Designing a minibinder against an archaeal nascent polypeptide-associated complex protein

The target was the nascent polypeptide-associated complex protein from Archaea.

Target sequence: MMQRMGLSMDALSDVQNVIIKTSSKEITIEEPEVAVMEMQGQKIFQVTGGMISEKAVERKITIPEEDVRLVADQTSKSPEEARKALEQCEGDLAKAILLLQS

Starting binder sequence: SFKEMLEVLKENLLKLLEKNPDKDIEIRKERIEDGNGMVAILIYADGKPLAAILLPETLDVDEIKKELEKVVEEYEKRRNQ

Predicted structure:
């Protein structure tokens, strides 16, 4: 009686999107059908339907062009060398300058 | 129980397969970043995501994936006959 009745999936209304992020990809489901089942205080979700898209995760920090110019000017390096240094230092200006001067 | 939860997931997968009869179905397990202890089982049809099942990692997700793969294999055997 109680176990079967407690393990049905119930629809969640008004879900606008679901975003699943993994280390390598991001999956976006727009206007999905979402159902939930609760077991021992934990939730299990099933996501179906909707518009599903998938993209590779770019592990890039957006580097403002002004920061590239600043590093290039400070170190007398090319903008391309400055950008590469900033990317290696995750956008940290001080670390990028130190990298190029060492 | 785990068996009852698994039966619900199997029934739902079978319904999904019946709605997609000419598609090549693949099941993948993915760890979720910032998922607070959740794992995703992704169901692909012809290389595109069709559905996702989000489960606590405290469950035996590998056994769940294996059992769901058996459902796909049995369904595909009947289709190929």
């Amino acid at each position: 009686m109680m176990q079967r009745m407690g393990l049905s999936m119930d629809a969640l209304s008004d879900v606008q999107n679901v975003i699943i992020k993994t280390s390598s990809k991001e999956i976006t489901i727009e206007e999905p059908e979402v159902a939930v089942m609760e077991m021992q205080g934990q939730k299990i979700f099933q996501v179906t339907g909707g518009m599903i898209s998938e993209k590779a995760v770019e592990r890039k920090i957006t580097i403002p062009e002004e920061d590239v110019r600043l590093v290039a000017d400070q170190t007398s390096k090319s903008p391309e060398e400055a950008r590469k240094a900033l990317e290696q230092c995750e956008g940290d200006l001080a670390k990028a300058i130190l990298l190029l001067q060492s | 129980s785990f068996k009852e939860m698994l039966e619900v997931l199997k029934e739902n997968l079978l319904k999904l397969l019946e709605k997609n009869p000419d598609k090549d179905i693949e099941i993948r397990k993915e760890r979720i970043e910032d998922g607070n202890g959740m794992v995703a089982i992704l169901i692909y049809a012809d290389g595109k995501p069709l559905a996702a099942i989000l489960l606590p990692e405290t469950l035996d997700v590998d056994e769940i994936k294996k059992e769901l793969e058996k459902v796909v294999e049995e369904y595909e055997k009947r289709r190929n006959q």

Every structure and every effect on binding described here was computed, and none was measured.

The first variant changed the binder's glutamate 4 to aspartate, isoleucine 32 to valine, alanine 40 to glutamate and proline 56 to valine. It was predicted to diminish binding greatly relative to the starting design, which served as the reference until a variant improved on it. The shorter Asp4 kept target Leu7 but lost Gln3, Val32 loosened its contact with target Ile20, and Val56 lay against target Gln42 as proline had. Glu40 brought a charge near the target's nonpolar Ile20 and Ile27, a possible cost that could not be separated from the other edits.

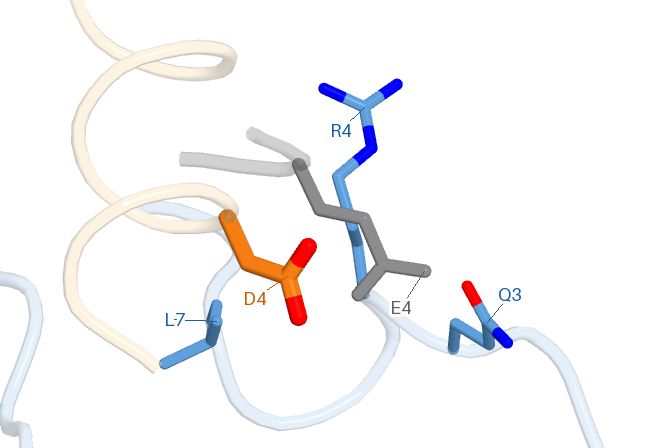
Glutamate 4 to aspartate near target Gln3, Arg4 and Leu7, with the old side chain in gray, the new one in orange and target residues in blue. These views use one predicted model apiece and draw its polar contacts as dashes; a bond that most other predictions lack is treated as absent in the text.

Changing threonine 58 to serine was predicted to be harmless. Both side chains carry a hydroxyl, and both hydrogen-bonded to target Gln42 from a binder loop, so the methyl group seemed dispensable. With no gain, the edit was not kept.

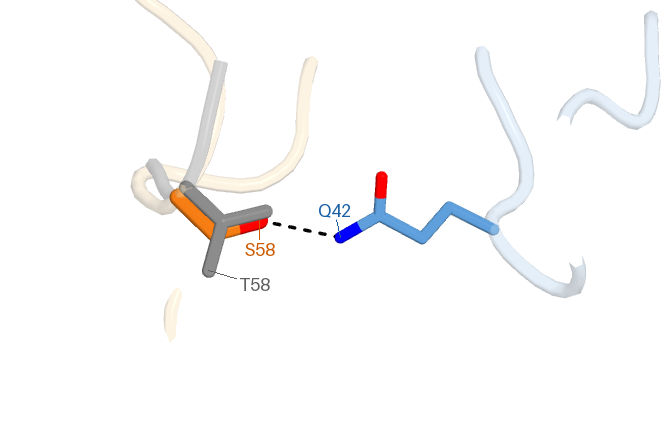
Threonine 58 to serine beside target Gln42.

Combining glutamate 30 to lysine, arginine 31 to lysine, leucine 54 to tyrosine and leucine 59 to alanine was predicted to be severely damaging. In the reference, binder Leu54 paired its backbone with target Phe45 and rested against that residue, while Leu59 met target Ile44 and Glu30 met target Thr22. The variant could not be placed reliably on the target, leaving no new contacts to interpret.

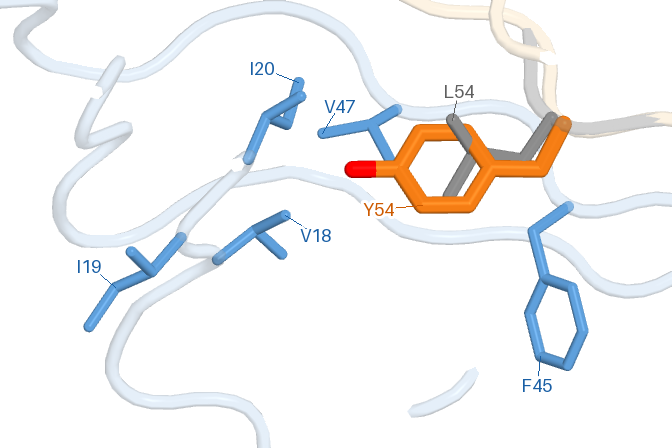
Leucine 54 to tyrosine with target Ile20, Phe45 and Val47.

On its own, isoleucine 32 to valine was predicted to be tolerated, and the reference stood. The smaller loop residue only grazed target Ile20 and Lys21. This edit alone therefore did not account for the first variant's decline.

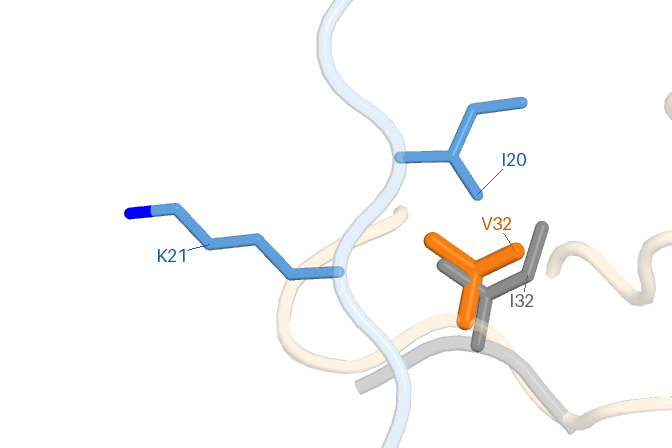
Isoleucine 32 to valine near target Ile20 and Lys21.

Together, glutamate 4 to lysine, leucine 9 to glutamine, asparagine 12 to phenylalanine and arginine 31 to phenylalanine were predicted to boost binding. On the binder's first helix, Leu9 had hardly reached the target, whereas Gln9 hydrogen-bonded to target Gln46. Phe12 gave up asparagine's hydrogen bond to that same residue and lay across target Gln46 and Thr48. The helix may thus have kept a polar partner for Gln46 while covering more surface, although no edit was isolated. Lys4 still touched target Leu7, and position 31 remained peripheral. All four edits passed into the new reference.

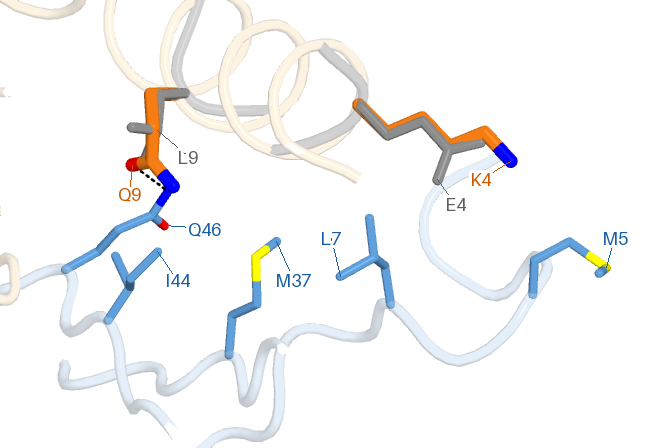
Glutamate 4 to lysine and leucine 9 to glutamine near target Leu7, Met37, Ile44 and Gln46, with the old binder laid onto the new pose.

Changing glutamine 9 to tyrosine was predicted to be harmful. The ring lay against target Met37, Ile44 and Gln46, but the hydrogen bond to Gln46 disappeared, as did the contact of binder Val8 with target Met9. Added bulk apparently did not repay the lost polar pairing, and Gln9 stayed.

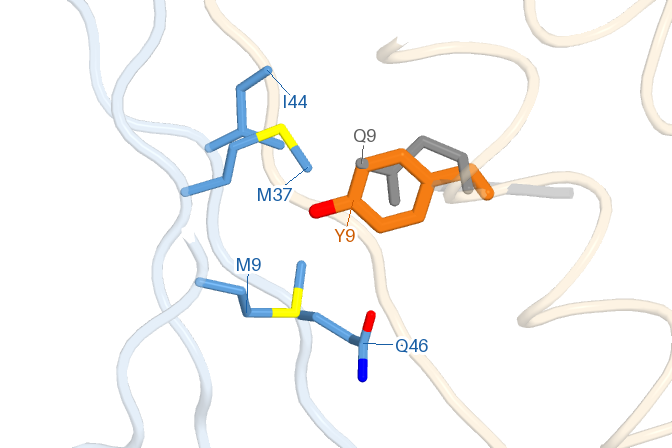
Glutamine 9 to tyrosine among target Met9, Met37, Ile44 and Gln46.

A variant carrying glutamate 11 to threonine, glutamate 30 to lysine, phenylalanine 31 to tyrosine and leucine 42 to alanine was predicted to diminish binding. Positions 11 and 31 had little contact to lose. However, Lys30 left target Thr22, Ala42 no longer reached target Ile27, and binder Tyr44 lost its hydrogen bond to target Lys25. The damage probably arose on these binder strands, perhaps partly because Lys30 brought a like charge near target Lys25.

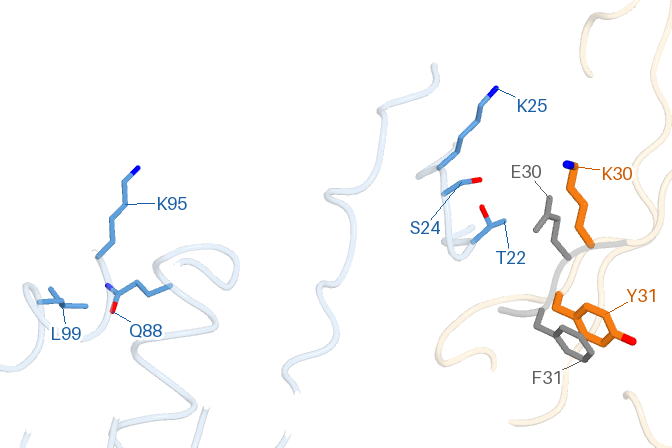
Phenylalanine 31 to tyrosine and glutamate 30 to lysine with target Thr22, Ser24 and Lys25.

Changing alanine 52 to tyrosine was predicted to be advantageous. Alanine, on the binder's third strand, had offered only backbone hydrogen bonding to target Val47. Tyrosine kept that pairing, set its ring among target Ile20, Ile27, Ile29 and Ile52, and hydrogen-bonded to target Glu54. A large ring with a polar tip seemed well suited to this hydrophobic patch with its charged rim. Binder Glu30 also gained hydrogen bonds to target Thr22 and Ser24, while a few contacts lapsed, including that of binder Leu42 with target Ile27. This variant became the reference.

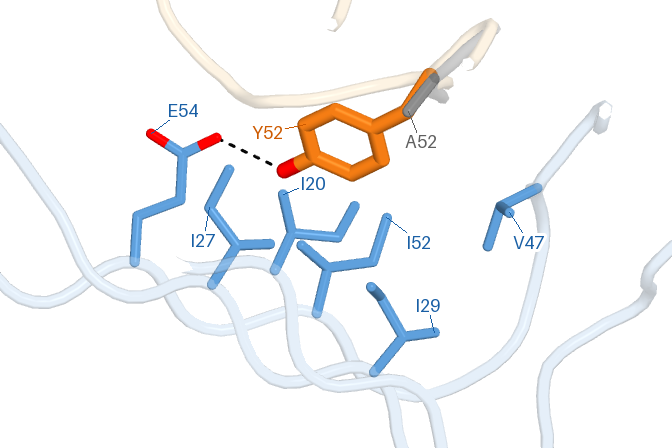
Alanine 52 to tyrosine among target Ile20, Ile27, Ile29, Val47, Ile52 and Glu54.

Binding was predicted to diminish on changing glutamate 30 to phenylalanine. The ring rested on target Thr22 and Lys25 but could not replace the carboxylate's hydrogen bonds to Thr22 and Ser24. Binder Tyr44 also parted from target Glu54. This hydroxyl-rich target loop appeared to prefer a hydrogen-bond acceptor, and Glu30 was retained.

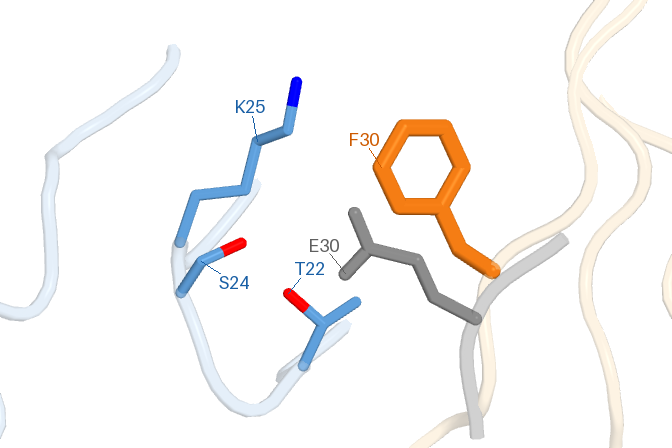
Glutamate 30 to phenylalanine beside target Thr22, Ser24 and Lys25.

The edit of glutamate 33 to glutamine was predicted to be harmless, though it was not adopted. This loop residue held target Lys21 through its backbone and leaned on target Thr22 in both forms, which suggested that its charge mattered little.

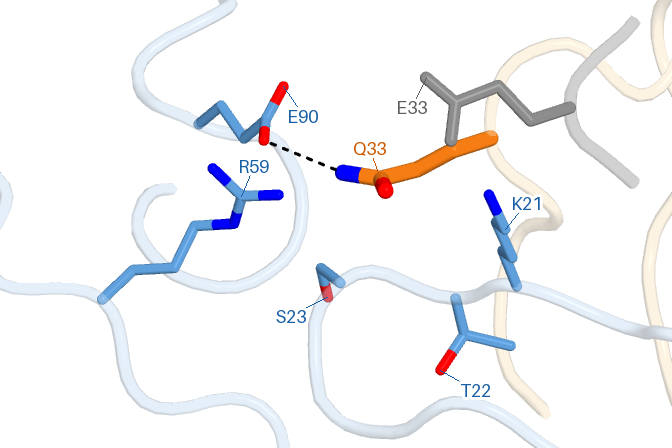
Glutamate 33 to glutamine near target Lys21, Thr22 and Ser23.

Changing tyrosine 44 to lysine was predicted to be damaging. From the binder's second strand, tyrosine had hydrogen-bonded to both Lys25 and Glu54 of the target. Lysine made no lasting contact, and binder Glu30 lost its hold on target Thr22. A hydroxyl can both donate and accept hydrogen bonds, so it probably suited these opposite charges better than an amine that would attract one and repel the other.

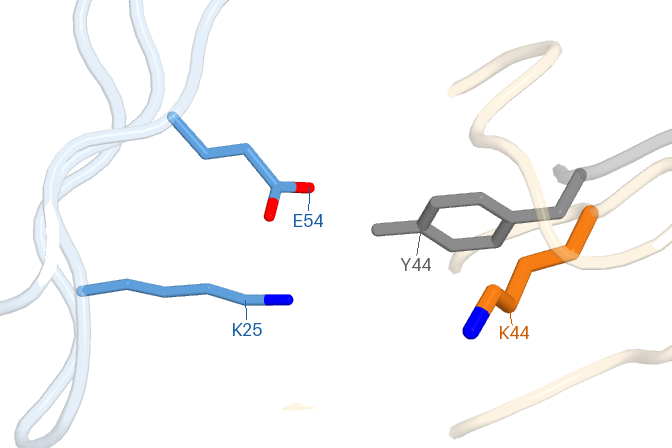
Tyrosine 44 to lysine with target Lys25 and Glu54.

The edit of phenylalanine 12 to tyrosine was predicted to be tolerated. The ring stayed on target Gln46, and a hydrogen bond to target Thr48 replaced the packing there. The exchange seemed roughly even, and the reference kept Phe12.

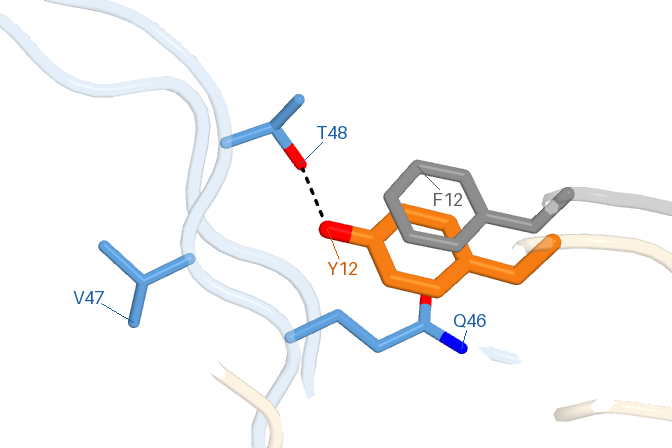
Phenylalanine 12 to tyrosine beside target Gln46, Val47 and Thr48.

Made together, phenylalanine 12 to methionine, glutamate 30 to aspartate, tyrosine 44 to histidine and isoleucine 53 to proline were predicted to be very harmful. Met12 touched target Met9 and Gln46 but not Thr48, Asp30 still bonded to target Thr22, and His44 lost tyrosine's links to target Lys25 and Glu54. Pro53 met target Gln46, but proline lacks a backbone amide hydrogen and may have distorted the strand that paired with the target.

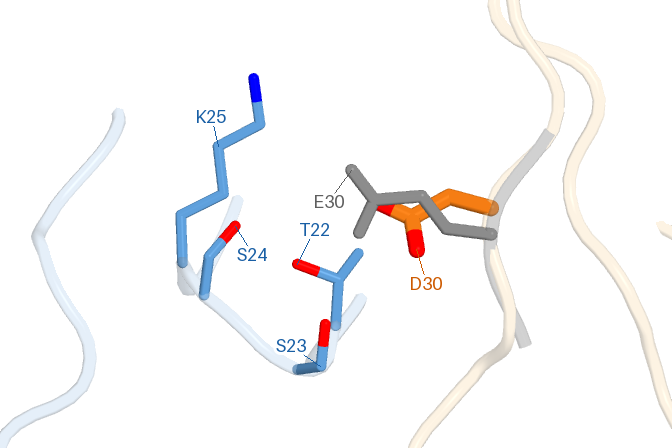
Glutamate 30 to aspartate with target Thr22, Ser23, Ser24 and Lys25.

Another variant joined serine 1 to arginine, glutamine 9 to serine, isoleucine 53 to methionine and leucine 54 to aspartate, and was predicted to diminish binding sharply. No dependable model of the complex emerged, so the cause was uncertain. In the reference, Leu54 lay against target Ile20 and Phe45, where a carboxylate would probably be costly to bury, and Gln9 reached target Gln46, which the shorter serine might not.

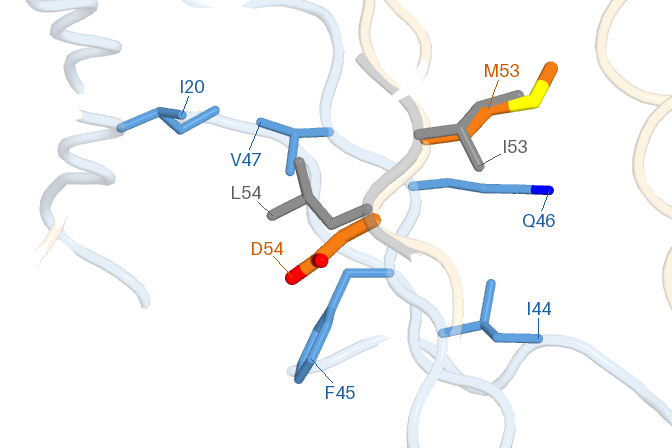
Leucine 54 to aspartate and isoleucine 53 to methionine near target Ile20, Ile44, Phe45 and Gln46, with the variant laid onto the reference pose.

Taken alone, glutamate 30 to aspartate was predicted to leave binding about the same. The shorter acid kept the hydrogen bonds to target Thr22 and Ser24 and added one to Ser23, which also paired with the backbone of binder Phe31. Either carboxylate seemed to satisfy this loop, and the reference was unchanged.

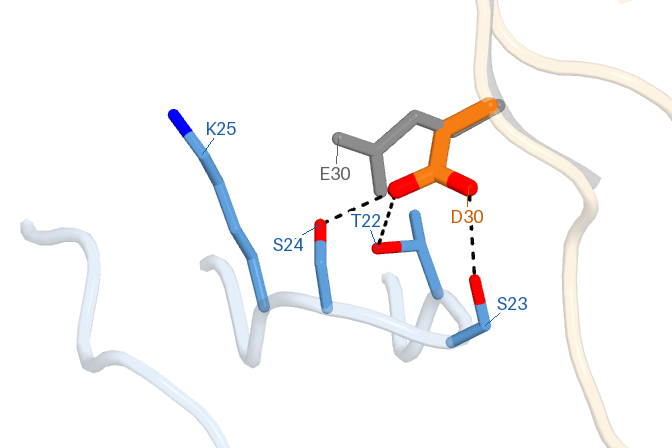
Glutamate 30 to aspartate beside the target loop from Thr22 to Lys25.

Serine 1 to tryptophan, methionine 5 to alanine, glutamate 30 to valine and glutamate 33 to glutamine were jointly predicted to be highly damaging. Trp1 gained contact with target Leu7 and Met39, but Ala5 scarcely reached the target's Met37, Met39 and Ile44, which methionine had covered. Val30 touched target Thr22 without glutamate's hydrogen bonds. Since Gln33 had been tolerated alone, the losses at positions 5 and 30 were likelier causes.

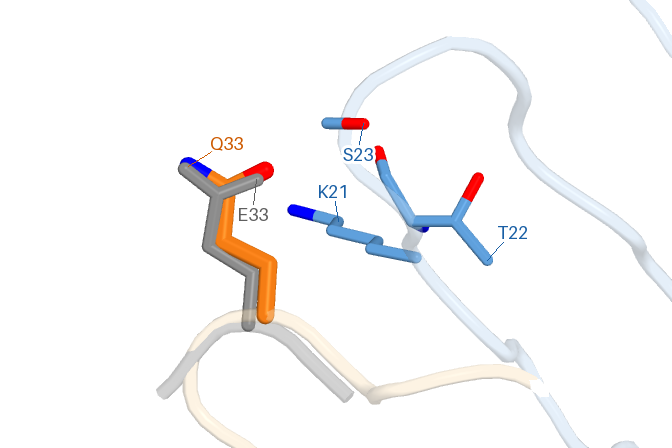
Glutamate 33 to glutamine alongside target Lys21, Thr22 and Ser23.

Binding was predicted to diminish greatly with glutamine 9 to histidine, glutamate 30 to tyrosine, tyrosine 44 to lysine and isoleucine 53 to tyrosine. His9 lost the hydrogen bond to target Gln46, against which Tyr53 now lay. Tyr30 bonded to target Lys25 instead of Thr22 and Ser24. Lys44, already unfavorable alone, again found no stable partner and probably explained part of the decline.

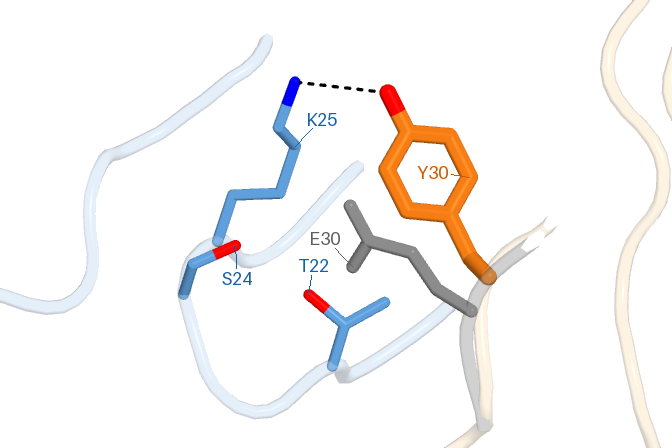
Glutamate 30 to tyrosine near target Thr22, Ser24 and Lys25.

The combination of glutamine 9 to leucine, tyrosine 52 to leucine, leucine 55 to proline and arginine 78 to lysine was predicted to be severely harmful. Leu52 kept the backbone pairing and touched target Ile20 and Val47, but lost Ile27, Ile29, Ile52 and Glu54. Leu9 could not hydrogen-bond to target Gln46, and Pro55 largely withdrew from target Ile44, perhaps also disturbing the third strand. Position 78 made no sustained target contact in either form.

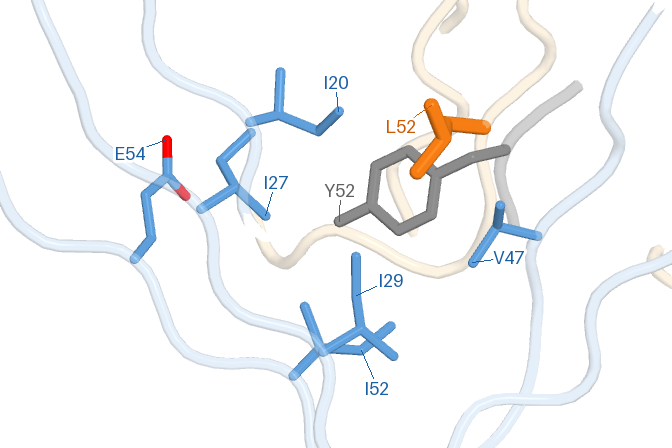
Tyrosine 52 to leucine among target Ile20, Ile27, Ile29, Val47, Ile52 and Glu54.

Changing isoleucine 53 to arginine was predicted to be very damaging. Isoleucine had only brushed target Ile44 and Phe45, whereas arginine lay on target Gln46 and hydrogen-bonded to Thr48. Meanwhile, binder Phe12 lost target Gln46, Val8 lost target Met9, and Glu30 lost its bond to target Thr22. The long, charged side chain may have displaced the first helix, costing more than its own contacts supplied.

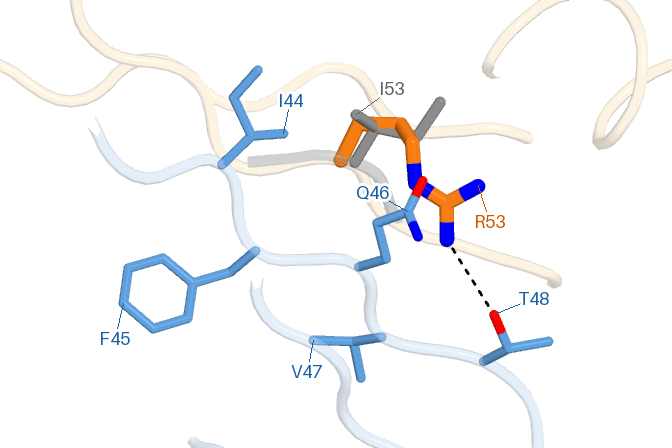
Isoleucine 53 to arginine along the target strand from Ile44 to Thr48.

The best design overall carried glutamate 4 to lysine, leucine 9 to glutamine, asparagine 12 to phenylalanine, arginine 31 to phenylalanine and alanine 52 to tyrosine. Together these edits were predicted to boost binding greatly over the start, and the interface was modelled with confidence.

Final binder sequence: SFKKMLEVQKEFLLKLLEKNPDKDIEIRKEFIEDGNGMVAILIYADGKPLAYILLPETLDVDEIKKELEKVVEEYEKRRNQ

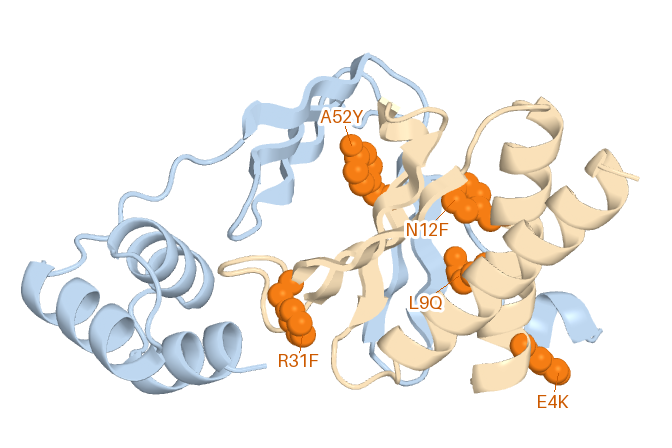
The whole final complex, with the target in pale blue, the binder in pale orange and the side chains that differ from the start as orange spheres.

The predictions favored a binder whose third strand paired, through the backbone at positions 52 and 54, with target Val47 and Phe45. Tyrosine at 52 gave the clearest single gain, covering the target's isoleucine cluster and reaching Glu54. Nonpolar Met5, Leu54, Leu55 and Leu59 covered the surface formed by target Ile20, Met37, Met39, Ile44 and Phe45, although these binder positions were edited only in combinations. The polar sites favored matched partners: glutamine at 9 and phenylalanine or tyrosine at 12 beside target Gln46, either acid at 30 for target Thr22 and Ser24, and tyrosine at 44 for target Lys25 and Glu54.

Conservative edits at binder positions 32, 33 and 58 made little predicted difference. The predictions disfavored trading hydrogen bonds for aromatic bulk at 9 or 30, and placing lysine at 44 or arginine at 53. On the weaker evidence of combined edits, they also argued against proline in the pairing strand, a charge at 54 and trimming the side chains that covered the target's hydrophobic surface.